# Side-chain replacements in a minibinder for a Sphingomonas helix-turn-helix protein

The target was a helix-turn-helix protein from Sphingomonas, or possibly one domain of it. Its site was a mostly helical surface, with a cluster of aromatic residues at one end and a mixture of aliphatic and charged residues at the other.

Target sequence: MANSAAMSTRTFVRRFRDATGTSPGTWLTQQRLMIARDLLETTSLSMDRIADAAGIGTATNLRLYFTSHVGVSPSIYRKQFRRETRPTRAALSFQPDQKPSPA

Starting binder, 90 residues: MFFLNLYLSEEQIKELKKLVLEAAATAEGEAEEFMKELFKAFTSRFVWHKFLKKGGEITDESYEEAKKEYKAIEKELEEEVKEKKKKKAQ

Modelled complex:
Amino acid sequence: MANSAAMSTRTFVRRFRDATGTSPGTWLTQQRLMIARDLLETTSLSMDRIADAAGIGTATNLRLYFTSHVGVSPSIYRKQFRRETRPTRAALSFQPDQKPSPA
Amino acid sequence: MFFLNLYLSEEQIKELKKLVLEAAATAEGEAEEFMKELFKAFTSRFVWHKFLKKGGEITDESYEEAKKEYKAIEKELEEEVKEKKKKKAQ
């Protein structure tokens, strides 16, 4: 049967969405942000290296892209994550008006 | 957390990469470049997942190794798209 060899751009987008649940453009954005967030959380790599690794380009691009889609800068995001893991979770981000959860 | 696309099976990822590669070979201009970026996003996640699984910490040395592998794959992608376009033009 005819398949990927006869595919138009419209057919590609439909098949991509059927397989992933989202458009190719949205999926690409999500993947890049996921890589950036994981590296911010798990490494001490510089912003330039994280941008390069995530496919975002430069640290400037990372800041714009990340802030636009996540709502805080990559630098602040990394600090918030590190604060959440150092002292008790209730003291950092978790429910300041509630008792701390057990770990 | 892994840099793997956890919502898709390895088989689904393989089929999506094939779909994207064929789309890149039929597209031109901005559309072609977009398909290549999409393909590279799959590759980037695979490369980083591989290095993180080796005991977790990404060092300057392992970062450089990952970059080398990624650049080699980029070169292979460019060559493969060019090859597929030649076949379609014939």

Initially, the binder's first and second helices covered target F12, F16 and W27. The second continued past target Q31 and I35, and the third lay against target L45, R49 and D52.

All structures and binding effects here were computational predictions, not experimental measurements. Each round made one replacement in the incumbent, the best design up to that point.

## Round 1: Position 41

Replacing A with V at position 41 was predicted to leave binding about the same. In the binder's second helix, alanine rested against target W27. Valine kept that contact and also reached target Q31, while the backbone of binder F2 gained a hydrogen bond to target D38. The extra contacts brought no clear benefit, and alanine stayed.

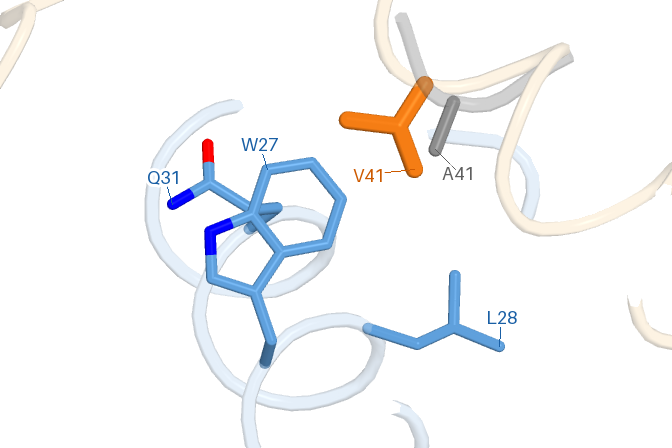
A to V at position 41, with the old side chain in gray, the new one in orange, and target W27, L28 and Q31 in blue. Dashes in these pictures mark polar contacts in a single prediction; the description keeps to bonds found in a majority of the models.

## Round 2: Position 34

F to W at position 34 was predicted to weaken binding greatly. Both rings, projecting from the second helix, lay against target P24, G25 and L28. With tryptophan, however, the binder shifted: its V20 left target F16, and its W48 met target L39. The larger indole probably could not fit without disturbing the wider interface. The incumbent kept phenylalanine.

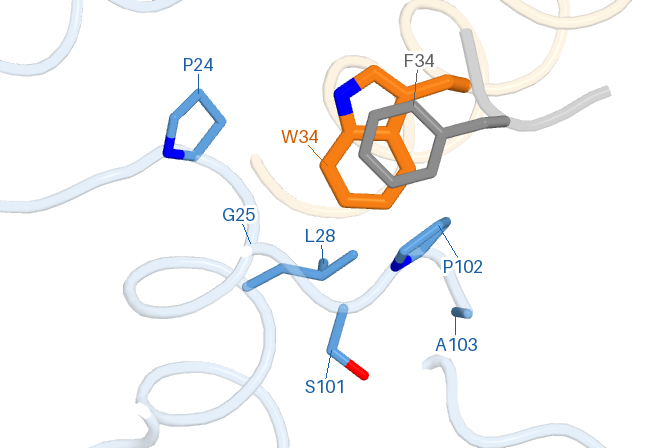
F to W at position 34, shown with target P24, G25, L28 and S101 to A103.

## Round 3: Position 88

A predicted improvement in binding followed K to L at position 88, and this design became the incumbent. The lysine, late in the third helix, only grazed target A5, and leucine had no consistent target partner. The gains appeared at the other end of the binder chain, where F2 met target V70 and F3 met target L33 and R37. An indirect effect on the binder's conformation was possible, but the local contacts did not explain the result.

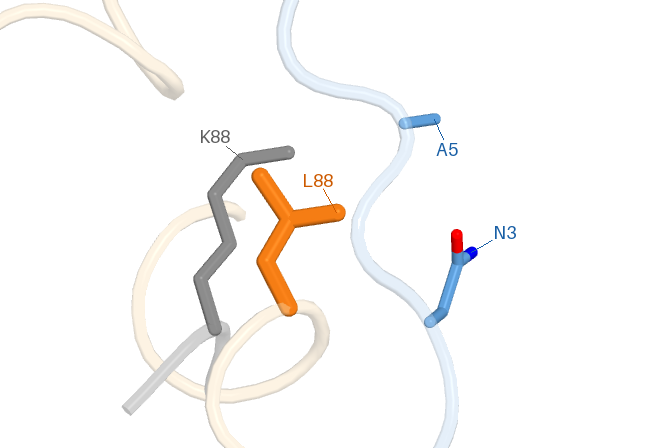
K to L at position 88, near target N3 and A5.

## Round 4: Position 34

Made in the new incumbent, F to V at position 34 was predicted to impair binding severely. Valine lost the ring's contacts with target P24, G25 and L28. Binder S44 gained a hydrogen bond to the backbone of target A53, but binder F2, F3 and A41 each lost packing. Valine was probably too short to cover this patch, and its branched shape also tends to suit helices poorly. It was discarded.

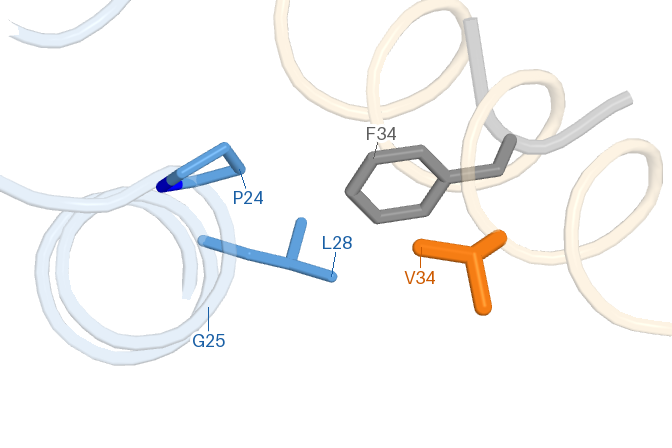
F to V at position 34, beside target P24, G25 and L28.

## Round 5: Position 63

Binding was predicted to weaken sharply with Y to K at position 63, so the incumbent stood. From the third helix, tyrosine had packed against target L45 and R49 and hydrogen-bonded to target D52 and the R49 backbone. The lysine variant could not be placed reliably on the target, leaving its contacts unknown. Losing a broad ring with a polar tip was a plausible cause, as was bringing a positive charge near target R49.

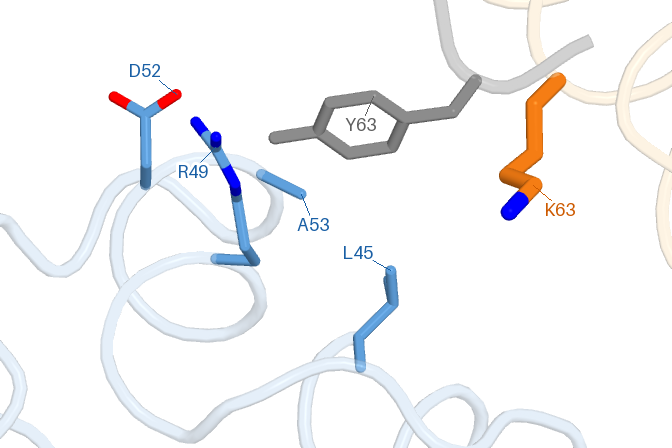
Y to K at position 63, with target L45, R49, D52 and A53.

## Round 6: Position 3

F to Y at position 3 made little difference to predicted binding. In the binder's opening loop, phenylalanine lay against target L33, M34 and R37, whereas tyrosine merely brushed target T20. Binder F2 lost target V70, but binder N5 gained packing and a hydrogen bond with target W27. The loop seemed to trade one arrangement for a comparable one, and F3 was retained.

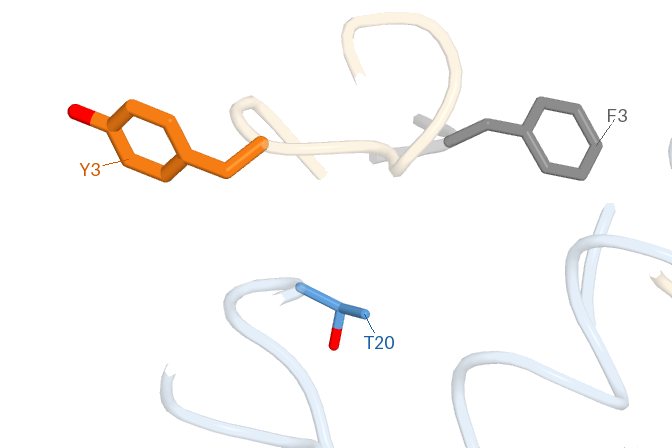
F to Y at position 3 near target T20, with the old binder laid onto the new pose.

## Round 7: Position 44

S to R at position 44 was predicted to strengthen binding. In the incumbent, this second-helix serine made only glancing contact with target I35 and A53. Arginine hydrogen-bonded to the backbone of target D52 and A53. Carbonyl oxygens near the end of a helix often lack partners, so a long, positively charged donor probably suited this spot.

Elsewhere, binder L16 gained target W27, binder L19 gained target F16, and binder E22 formed a salt bridge with target R15, while binder V20 and F34 lost some packing. These adjustments may also have contributed. R44 joined L88 in the incumbent.

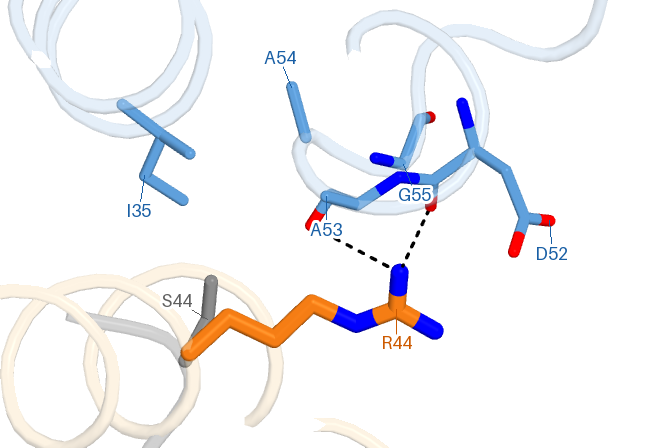
S to R at position 44, with target I35, D52, A53, A54 and G55.

## Round 8: Position 52

Changing L to Y at position 52 was predicted to impair binding. Leucine, late in the second helix, sat against target D38 and L39; tyrosine kept D38 but exchanged L39 for T42. Binder V20 and F34 recovered their earlier packing, while the E22 salt bridge and some contacts with target W27 disappeared. The bulkier ring may have seated the helix less well, and leucine remained.

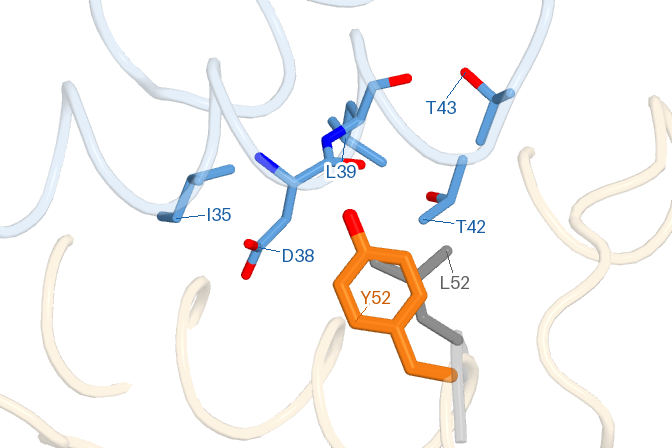
L to Y at position 52, among target I35, D38, L39, T42 and T43.

## Round 9: Position 5

Predicted binding was essentially unchanged by N to L at position 5. The loop asparagine had no persistent target contact, while leucine reached target M34. Pairing these nonpolar side chains was chemically reasonable, but a contact from a possibly mobile loop may have been worth little. The replacement was not kept.

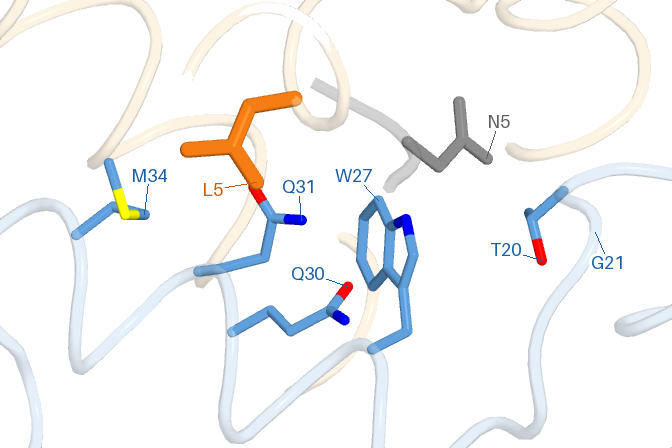
N to L at position 5, with target W27, Q30, Q31 and M34 among the residues drawn.

## Round 10: Position 4

L to N at position 4 was predicted neither to strengthen nor to weaken binding appreciably. Leucine in this loop did not engage the target consistently, and asparagine only skimmed target Q30 and M34. With so little contact, polarity apparently mattered little. The incumbent was unchanged.

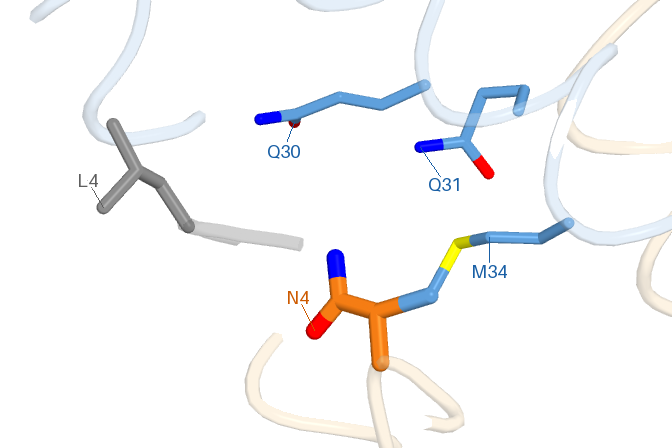
L to N at position 4 near target Q30, Q31 and M34, with the old binder superimposed on the new pose.

## Round 11: Position 26

With T to S at position 26, predicted binding held about level. Both residues touched target A6 from the binder's first helix. Serine preserved the hydroxyl and dropped a methyl group, which suggested that the methyl added little. Threonine stayed in place.

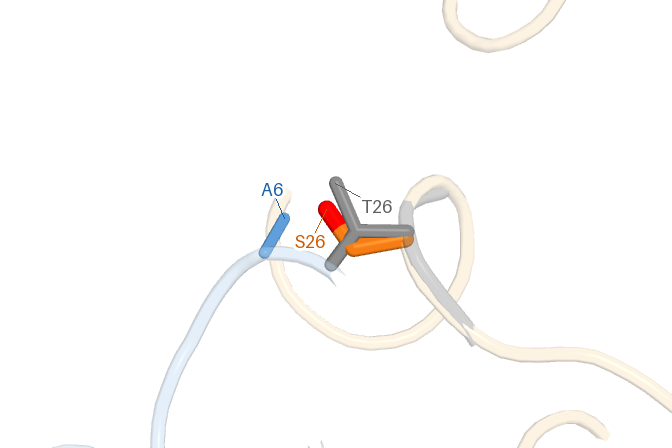
T to S at position 26 beside target A6, with the old binder overlaid on the new pose.

## Round 12: Position 12

Q to K at position 12 had no clear effect on predicted binding. The first-helix glutamine scarcely reached target A19. Lysine packed against it and hydrogen-bonded to the backbone of target D18, while binder T26 picked up target A5. Competition from water may have limited the value of the new bond. Lysine was not carried forward.

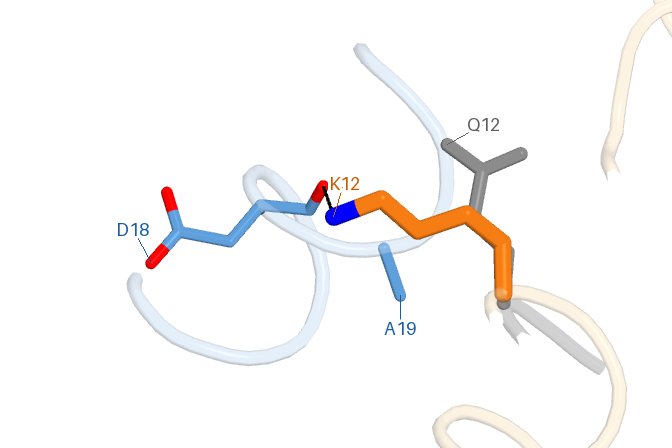
Q to K at position 12, next to target D18 and A19.

## Round 13: Position 70

The replacement of Y with W at position 70 was predicted to weaken binding. Tyrosine, in the third helix, lightly touched target D52 and A53, and tryptophan packed more fully against A53. Nearby, binder Y63 lost its hydrogen bond to the backbone of target R49 and gained one to target D52. The larger ring may have disturbed this neighbor, though the contacts did not establish the cause. The incumbent kept Y70.

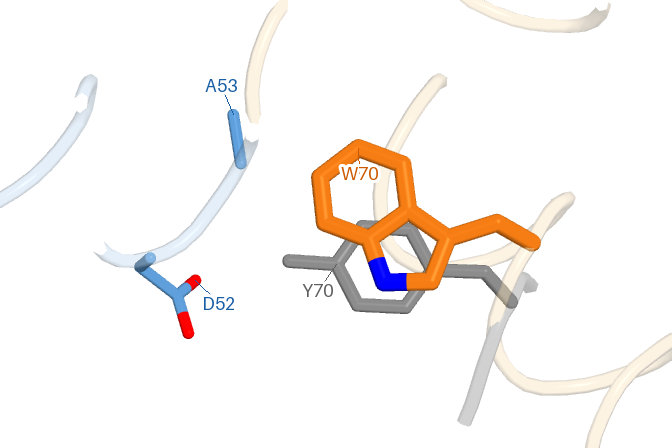
Y to W at position 70, with target D52 and A53.

## Round 14: Position 35

M to A at position 35 was predicted to impair binding. Methionine reached from the second helix to target F12, which alanine hardly touched. The binder shifted, and its L38 gained target L28 but lost a backbone hydrogen bond to target W27. Binder A41 also left target Q31, and binder R44 lost its bond to target A53. Removing nonpolar bulk probably left a gap that unsettled the helix, and alanine was rejected.

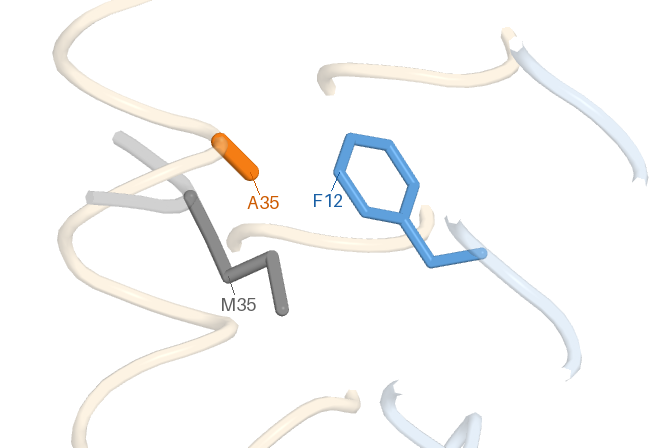
M to A at position 35, facing target F12.

## Round 15: Position 35

Binding was predicted to stay much the same after M to I at position 35. Isoleucine preserved the packing against target F12, and binder L38 gained target L28. Together with the alanine result, this suggested that the position needed sufficient nonpolar bulk more than methionine itself. Lacking a clear advantage, the variant did not displace the incumbent.

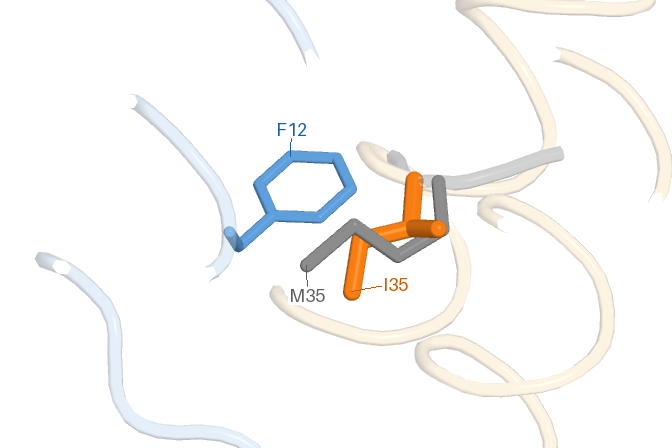
M to I at position 35, facing target F12.

## Round 16: Position 52

L to G at position 52 was predicted to weaken binding. Glycine gave up leucine's packing against target D38 and L39, making only faint contact with T42. Binder R44 lost its hydrogen bonds to the target backbone, and new bonds from binder W48 to target A53 and binder H49 to target D38 apparently did not compensate. Lost packing and a more flexible second helix were both plausible causes. Leucine was retained.

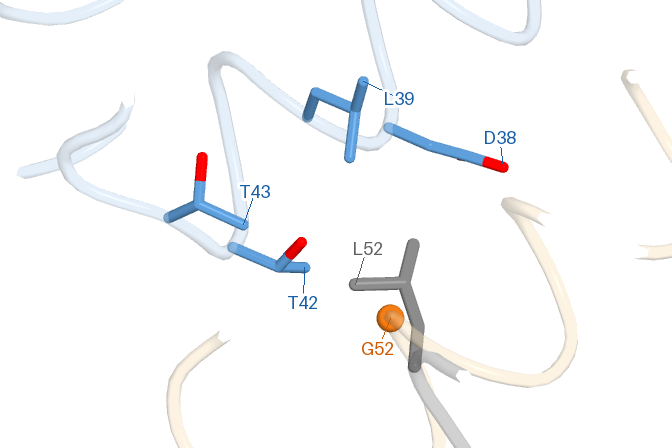
L to G at position 52, with target D38, L39, T42 and T43.

## The final design and what the target favored

The best design came from round 7 and carried K to L at position 88 and S to R at position 44. Together, these replacements were predicted to improve binding greatly over the start, and the interface was modelled with confidence.

Final binder: MFFLNLYLSEEQIKELKKLVLEAAATAEGEAEEFMKELFKAFTRRFVWHKFLKKGGEITDESYEEAKKEYKAIEKELEEEVKEKKKKLAQ

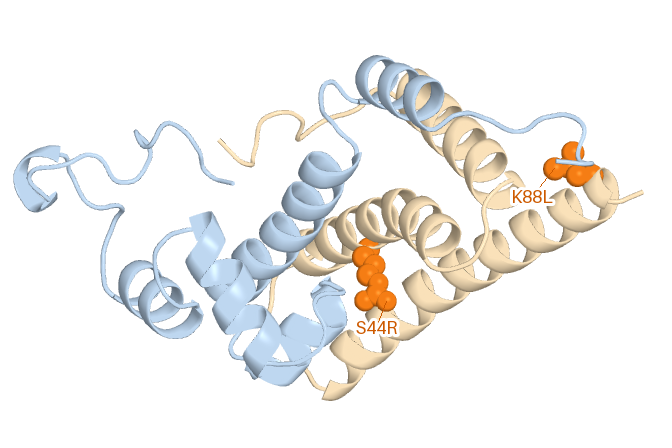
The whole final complex, with the target in pale blue, the binder in pale orange, and the changed side chains R44 and L88 as orange spheres.

The predictions favored broad nonpolar coverage of the target's aromatic cluster, F12, F16 and W27, supplied by binder residues including L16, L19, M35, L38 and F42. Of these, only position 35 was varied, and it preferred methionine or isoleucine to alanine. Size mattered in both directions at two other binder positions: 34 favored phenylalanine over tryptophan or valine, and 52 favored leucine over tyrosine or glycine.

Around target R49 to A53, the predictions favored arginine's long hydrogen-bond donor at binder position 44 and tyrosine's ring and hydroxyl at 63. Binder D60, E64 and K67 added salt bridges there, although their importance went untested. Leucine at 88 was also preferred, for no evident local reason.

The predictions argued against resizing the well-fitted side chains at binder positions 34 and 52, stripping bulk from 35, placing lysine at 63, or enlarging the ring at 70. They were largely indifferent to the replacements tried in the opening loop and first helix, even when those created new contacts.